# Designing a nanobody against MlaB

The target is the intermembrane phospholipid transport system binding protein MlaB.

Target sequence: MSESLSWMQTGDTLALSGELDQDVLLPLWEMREEAVKGITCIDLSRVSRVDTGGLALLLHLIDLAKKQGNNVTLQGVNDKVYTLAKLYNLPADVLPR

Starting nanobody, numbered sequentially along the chain: QVQLVESGGALVQPGGSLRLSCAASGFTPRFSIMRWYRQAPGKEREWVAYILIGFGTTSYEDSVKGRFTISRDDARNTVYLQMNSLKPEDTAVYYCAKLYTDRYGENKESWGQGTQVTVSS

Co-folded model of the target and the binder:
Amino acid sequence: MSESLSWMQTGDTLALSGELDQDVLLPLWEMREEAVKGITCIDLSRVSRVDTGGLALLLHLIDLAKKQGNNVTLQGVNDKVYTLAKLYNLPADVLPR
Amino acid sequence: QVQLVESGGALVQPGGSLRLSCAASGFTPRFSIMRWYRQAPGKEREWVAYILIGFGTTSYEDSVKGRFTISRDDARNTVYLQMNSLKPEDTAVYYCAKLYTDRYGENKESWGQGTQVTVSS
């Protein structure tokens, strides 16, 4: 069972909470332009679970912010996110920090 | 689970073009990360490009930007790699791979067997 995903901008940080997974990601996807507007940091410290759909959305949000002129750093990254990135064999630069 | 089959590899002259296909069958996830890798003889495997299925985002390794384009045909469950302005340095076995989450919530990765691309006079 998936918990809800929520998000909040505080200053230049987009904080995500709950499960970052394919079953709950659509509201954030629909609001993606507003969610990343003016941010330079995505805080994952309150994310309890990540699957491939969630990782893909995260990669998309980083790319979207970059196209809006903002370099984004990640905060609160846990082993689950890095483990998925290793399984995917992503270059180190697709996961800032 | 997910099976991947690459096709389209061939011998071409420098400056030529090829279109590789990666056809997926079996389980069809809503979201996945579909990637192309290549490995030349005596070299390490290197990432070439990806597409975020479900989102449409694409990304490319610097040496292929502007020459290679990844695209998809959702009706055929197939991802393509259009390779233009090919150089001898592009000679490699090309592999597609899919990272996905199965119906039990487990993260999985599937690879094809590879297709040979040779760029030579």
């Amino acid at each position: 069972m998936s918990e809800s995903l929520s998000w909040m901008q505080t200053g230049d940080t987009l904080a995500l909470s709950g499960e970052l997974d394919q079953d709950v990601l659509l509201p954030l996807w629909e609001m993606r332009e507003e969610a990343v507007k003016g941010i330079t940091c995505i805080d994952l410290s309150r994310v309890s679970r990540v699957d491939t759909g969630g990782l893909a959305l995260l990669l998309h949000l980083i790319d979207l912010a970059k196209k809006q002129g903002n370099n984004v750093t990640l905060q609160g990254v846990n082993d689950k996110v890095y483990t998925l990135a290793k399984l995917y064999n992503l270059p180190a630069d697709v996961l800032p920090r | 689970q997910v099976q991947l089959v690459e096709s389209g590899g061939a011998l071409v002259q420098p400056g030529g073009s090829l279109r590789l296909s990666c056809a997926a069958s079996g389980f069809t996830p809503r979201f996945s990360i579909m990637r192309w890798y290549r490995q030349a003889p005596g070299k390490e495997r290197e990432w070439v490009a990806y597409i975020l299925i479900g989102f449409g985002t694409t990304s490319y390794e610097d040496s292929v930007k502007g020459r290679f384009t990844i695209s998809r045909d959702d009706a055929r469950n197939t991802v393509y790699l259009q390779m233009n302005s090919l150089k001898p340095e592009d000679t490699a076995v090309y592999y597609c791979a899919k990272l996905y989450t199965d119906r039990y919530g487990e993260n999985k990765e599937s690879w094809g067997q590879g297709t040979q691309v040779t760029v030579s006079s």

Every structure and binding outcome here comes from prediction, and nothing has been measured.

## CDR2 and the target's H60

The first design changes T to K at position 57 of the binder, where threonine hydrogen-bonds to target H60 and rests against D63. Its predicted grip is looser, so the starting nanobody remains the reference, the best design so far. Lysine forms a salt bridge with target D63 but sits near K67, and that repulsion may outweigh the gain. Binder Y37 also loses contacts.

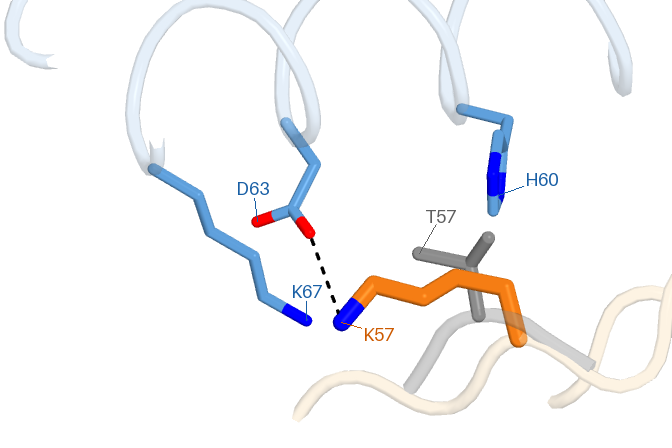
T to K at position 57 beside target H60, D63 and K67, with the old side chain gray, the new orange and target residues blue. Only one of the repeated predictions is pictured each time, with dashes for its possible hydrogen bonds; the description keeps to bonds found in a majority of the models.

Next, T to S at position 57 is paired with Y to G at position 104, where tyrosine has no steady target contact. Predicted binding comes out stronger, and both substitutions are kept. Serine hydrogen-bonds to target H60 and D63, so a small hydroxyl may suit this polar patch. G104 makes no steady contact but could also contribute.

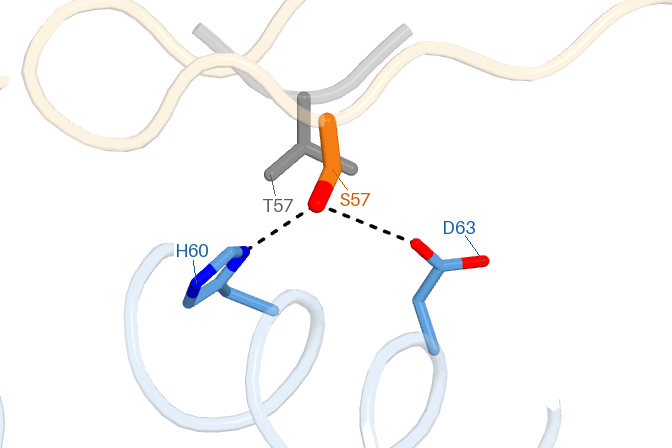
T to S at position 57, with target H60 and D63.

## The loops around the target's T52 and A56

Y to W at position 100 comes with N to P at position 107. Binder Y100's backbone hydrogen-bonds to target T52, while N107 bonds to T52 and touches target D51 and L84. The computed effect on binding is very unfavorable. No reliable pose emerges, so contacts cannot explain why.

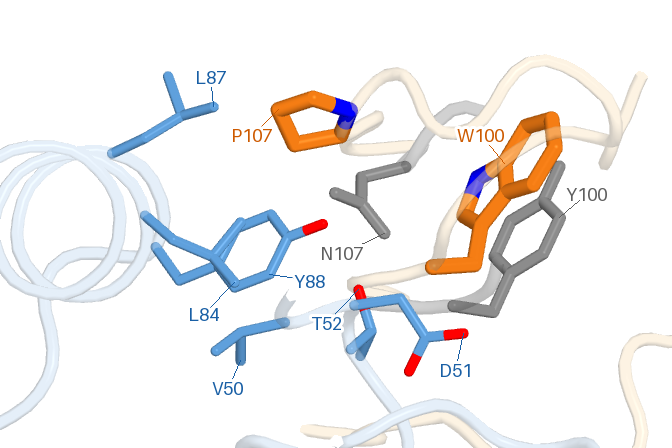
Y to W at position 100 and N to P at position 107, near target T52 and L84.

The next design combines R to T at position 35, Y to W at position 100 and T to S at position 101. Binder R35 bonds to the backbone of target Y88, while Y100 and T101 bond to target T52. The modelled grip tightens, making this the reference. The T52 bonds survive, T35 grazes target L90, and the backbones of binder S101 and D102 bond to target Q22. That anchoring may help, though no substitution can take sole credit.

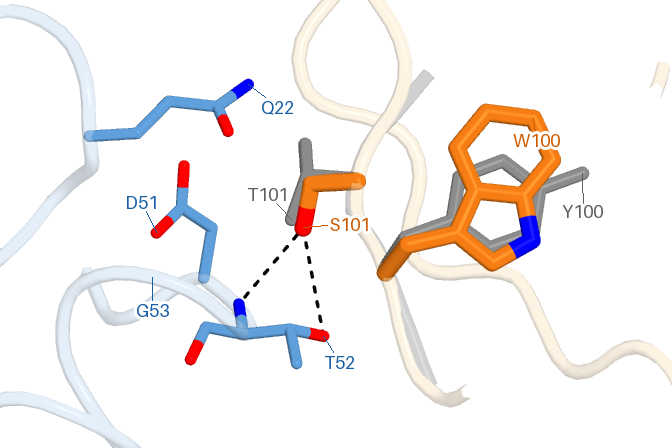
Y to W at position 100 and T to S at position 101, near target Q22 and T52.

In CDR2, L to V at position 52 accompanies S to Y at position 57. Leucine lies against target A56, L59 and H60, and serine bonds to H60 and D63. Predicted binding comes out much weaker. Valine reaches only target A56, and tyrosine merely brushes D93 and V94, suggesting that one is too short and the other too bulky.

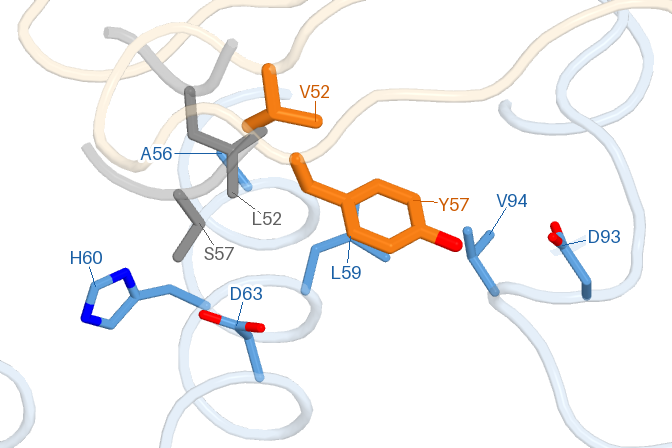
L to V at position 52 and S to Y at position 57, near target A56, H60 and D63.

Another design makes F to V at position 55, S to H at position 101 and N to Y at position 107. Phenylalanine covers target L25, W29, A56, L57 and H60, and the other two bond to T52. The expected effect on binding is strongly unfavorable. There is no dependable pose, so lost hydrophobic contact and crowding are only guesses.

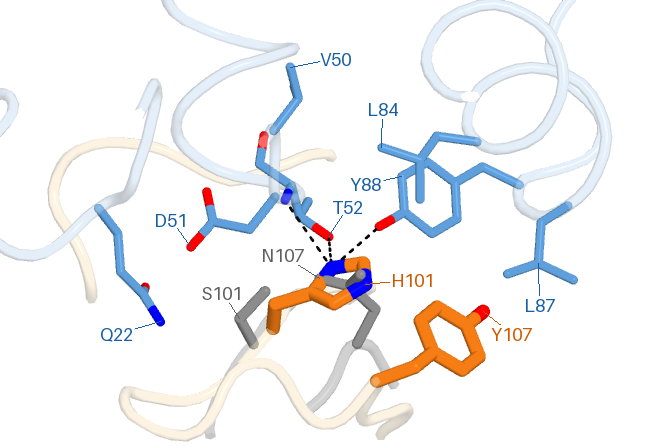
S to H at position 101 and N to Y at position 107, around target T52.

Now N to P at position 107 comes alone, replacing the asparagine that bonds to target T52 and touches L84. The predicted grip is tighter, and proline stays. Its ring meets target L84, L87 and Y88, and binder W100 gains a backbone bond to Y88. Nonpolar packing apparently repays the lost hydrogen bonds. W100 and P107 fared badly together earlier, so their value seems to depend on binder positions 35 or 101.

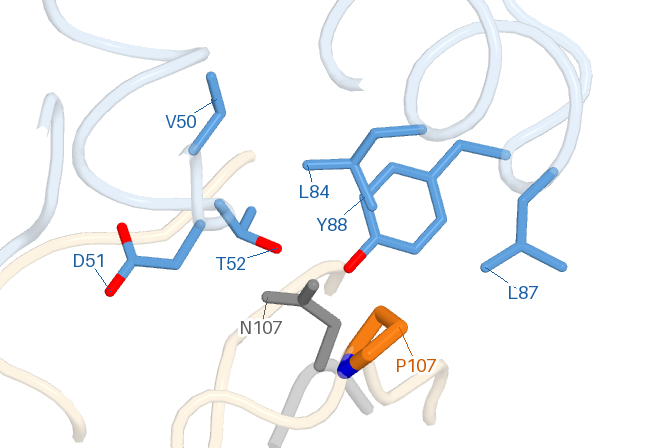
N to P at position 107, with target T52, L84, L87 and Y88.

## CDR1 and the flanks of CDR3

F to Y at position 31 joins D to Q at position 102 and E to L at position 109. Phenylalanine touches target L25 and L26, aspartate's backbone bonds to Q22, and glutamate touches Y88. Computed binding comes out stronger, and all three carry forward. Tyrosine lies against target Q22, L25 and G53, glutamine skims Q22, and leucine meets L87. Tyrosine may suit the partly polar patch and leucine its nonpolar neighbor, but their contributions cannot be separated.

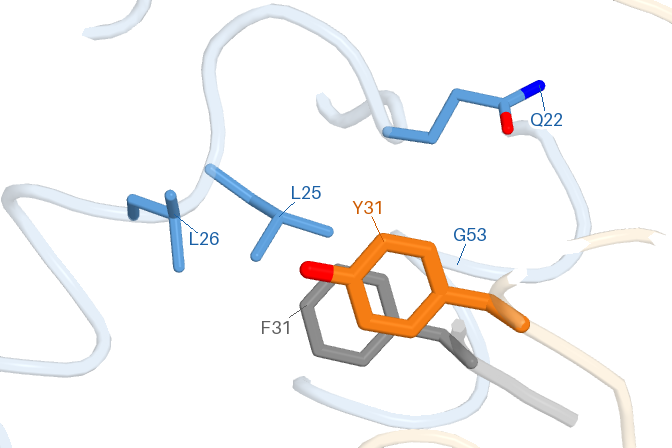
F to Y at position 31, with target Q22, L25, L26 and G53.

G to E at position 105 replaces a glycine whose backbone bonds to target R49. The predicted effect on binding is about neutral, and the reference keeps glycine. Glutamate only grazes target R49 and D51, forming no salt bridge, so its charge probably adds little.

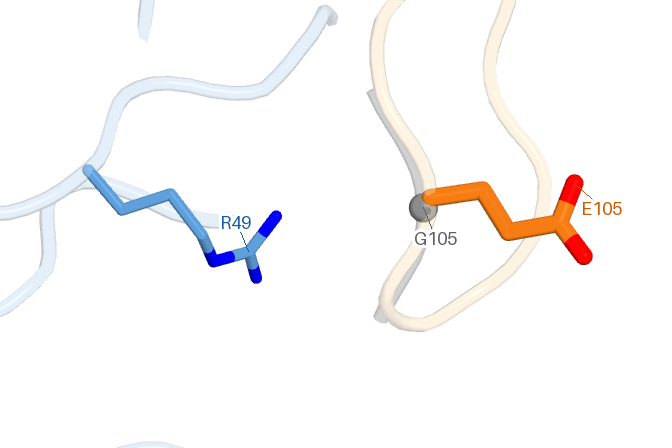
G to E at position 105, beside target R49.

Y to F at position 31 is tried with L to V at position 99. Tyrosine contacts target Q22, L25 and G53, and leucine contacts T52 and Y88. The modelled grip is far looser. Phenylalanine shifts to target L25 and L26, and valine to L87 and Y88. Binder W47 also loses contacts, so the cost may be spread across the interface.

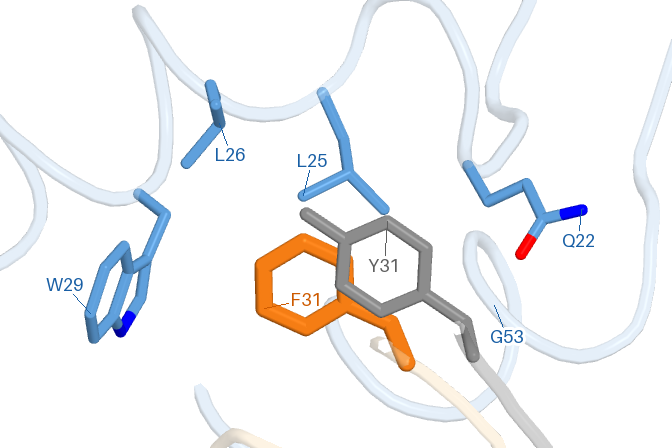
Y to F at position 31, with target Q22, L25, L26 and G53.

Next come Y to F at position 31, T to R at position 35 and P to N at position 107. The outgoing tyrosine sits by target Q22, threonine by Y88, and proline by D51 and L84. With these reversions, predicted binding is much weaker. Phenylalanine keeps tyrosine's partners, while arginine and asparagine bond to the target backbone. Binder S101 and G105 lose hydrogen bonds, which may reflect a less well seated CDR3.

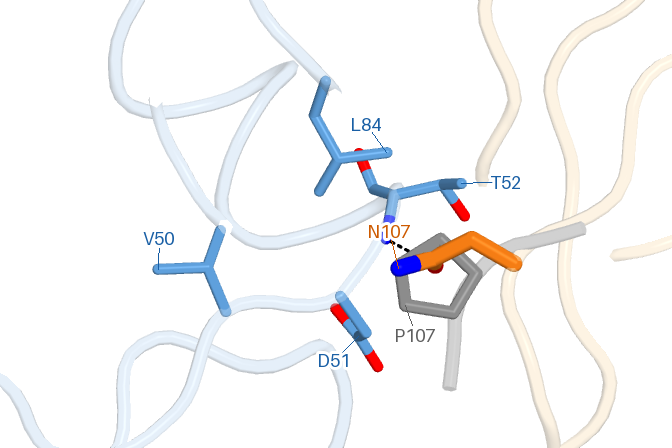
P to N at position 107, with target D51, T52 and L84.

Y to H at position 31, again by target Q22, L25 and G53, accompanies R to Q at position 103, where arginine forms a salt bridge with target D23. The computed effect on binding is highly unfavorable. Histidine loses target L25, and glutamine hydrogen-bonds to D23 without pairing charges. Either loss could matter.

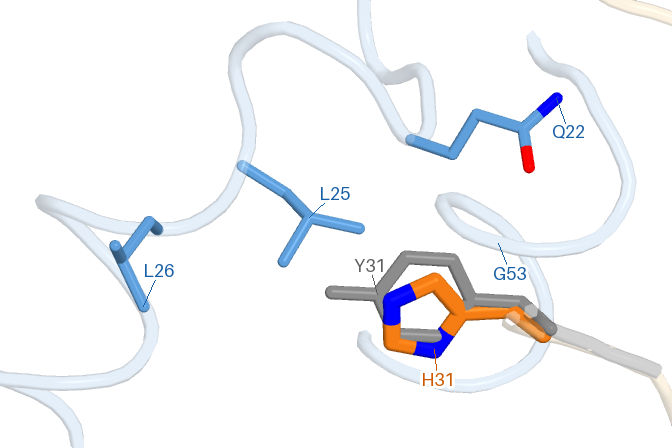
Y to H at position 31, with target Q22, L25 and G53.

## The target's helices and the T52 site

L to V at position 52 now comes with G to D at position 104 and E to K at position 106. Leucine contacts target A56, L59 and H60, glycine brushes R49, and glutamate pairs with K80. The expected grip loosens sharply. Valine misses target H60, and neither new charged residue finds a steady partner. Reduced packing and the broken salt bridge are plausible causes.

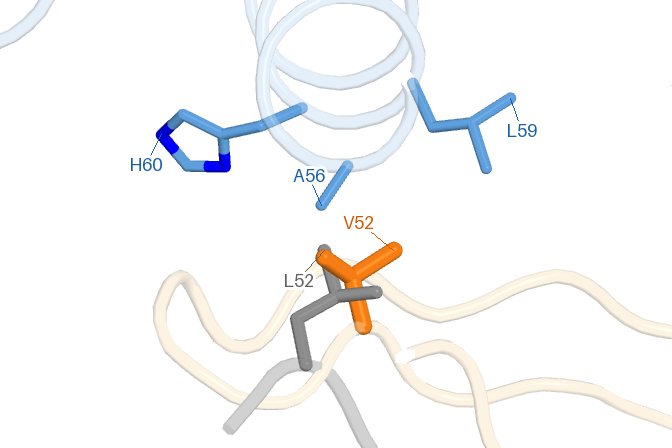
L to V at position 52, with target A56, L59 and H60.

Y to F at position 31 joins S to T at position 101 and P to D at position 107. Tyrosine occupies the target's Q22 patch, serine bonds to T52, and proline touches D51 and L84. Modelled binding comes out far weaker. Threonine and aspartate both bond to target T52, but contacts with G53 and L84 disappear. Placing aspartate against target D51 may also bring repulsion.

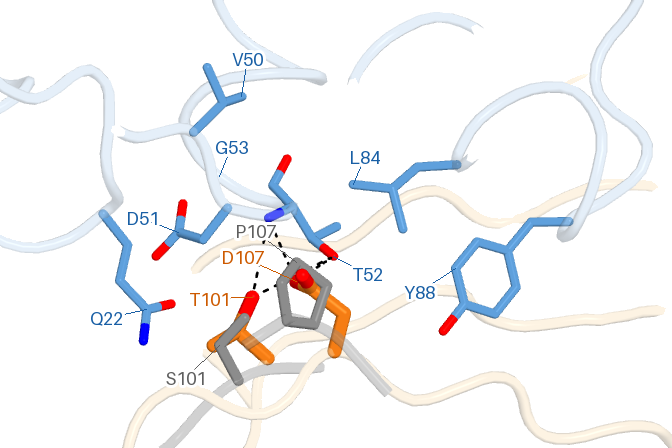
S to T at position 101 and P to D at position 107, near target D51, T52 and L84.

Another combination is Y to F at position 31, S to E at position 57 and L to E at position 99. Tyrosine lies by target Q22, serine bonds to H60, and leucine touches T52 and Y88. The predicted effect on binding is very unfavorable. The pose shifts, and binder E57 lies near the like charge of target D63. Binder E99 bonds to target T52, but taking its charge out of water is probably costly.

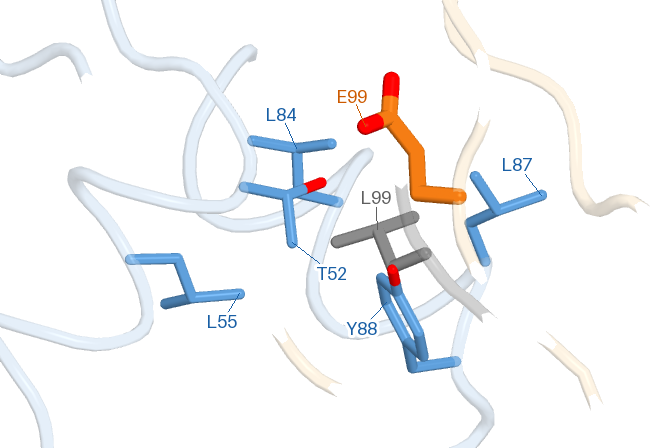
L to E at position 99, with target T52, L55 and Y88.

L to N at position 99, alone, replaces the same leucine against target T52 and Y88. The computed grip is looser. Asparagine keeps Y88 but loses T52, suggesting that this spot prefers a nonpolar side chain with leucine's reach.

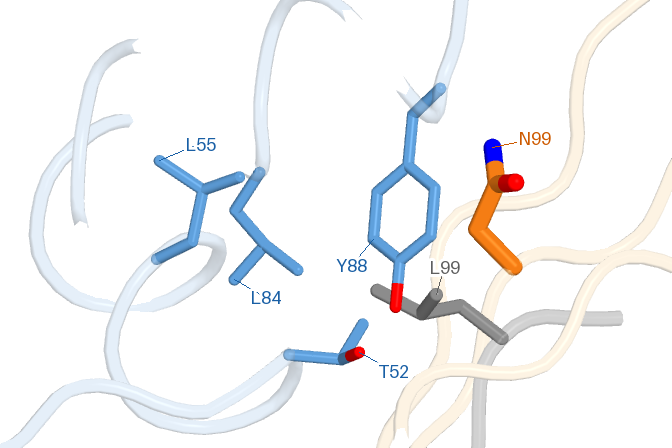
L to N at position 99, with target T52, L55 and Y88.

Y to F at position 31 is combined with R to K at position 103 and P to D at position 107. Tyrosine meets target Q22, L25 and G53, arginine pairs with D23, and proline touches D51 and L84. Predicted binding comes out much weaker. Aspartate bonds to target T52 and pairs with K80, but this apparently cannot offset other changes, including lysine losing D23 and phenylalanine losing G53.

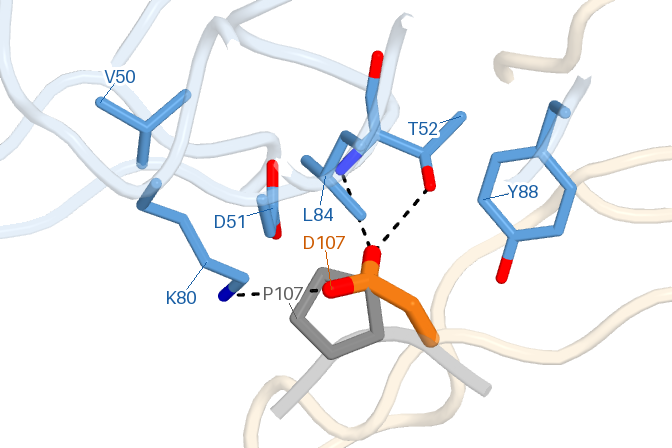
P to D at position 107, with target T52, K80 and L84.

## The whole interface

The best design is the reference that gained Y31, Q102 and L109 on top of T35, S57, W100, S101, G104 and P107. It has a confidently modelled interface and is predicted to bind far better than the start.

Final sequence: QVQLVESGGALVQPGGSLRLSCAASGFTPRYSIMTWYRQAPGKEREWVAYILIGFGSTSYEDSVKGRFTISRDDARNTVYLQMNSLKPEDTAVYYCAKLWSQRGGEPKLSWGQGTQVTVSS

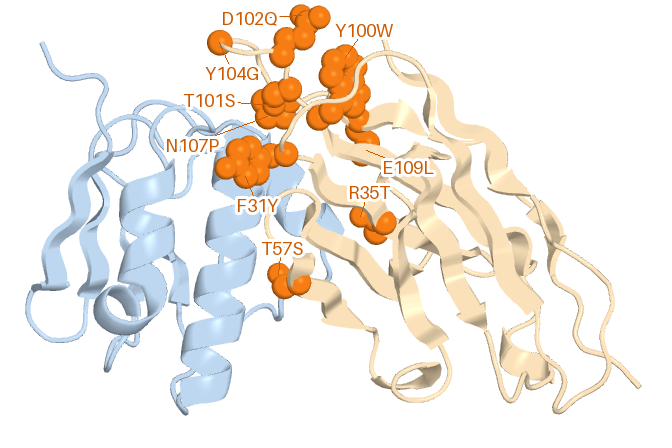
The final complex, with the target pale blue, the binder pale orange and side chains that differ from the start as orange spheres.

The predictions favor nonpolar and aromatic side chains against MlaB's helices. Binder F55 covers target L25 and W29, binder L52 spans target A56 to H60, and binder I33, W47, Y50 and L99 surround target Y88. Single substitutions support leucine at position 99 and, in the right background, proline at 107. Tyrosine at 31 looks preferred, though it never changes alone.

Around that core, the favored design has small hydroxyls, with binder S57 at target H60 and binder S101 at target T52. It also has complementary charges, with binder R103 at target D23 and binder E106 at target K80. The predictions argue against charge or bulk at binder position 57, shorter side chains at 52 and 55, polarity at 99, aspartate at 107 and breaking either salt bridge, although most of that evidence comes from combined substitutions.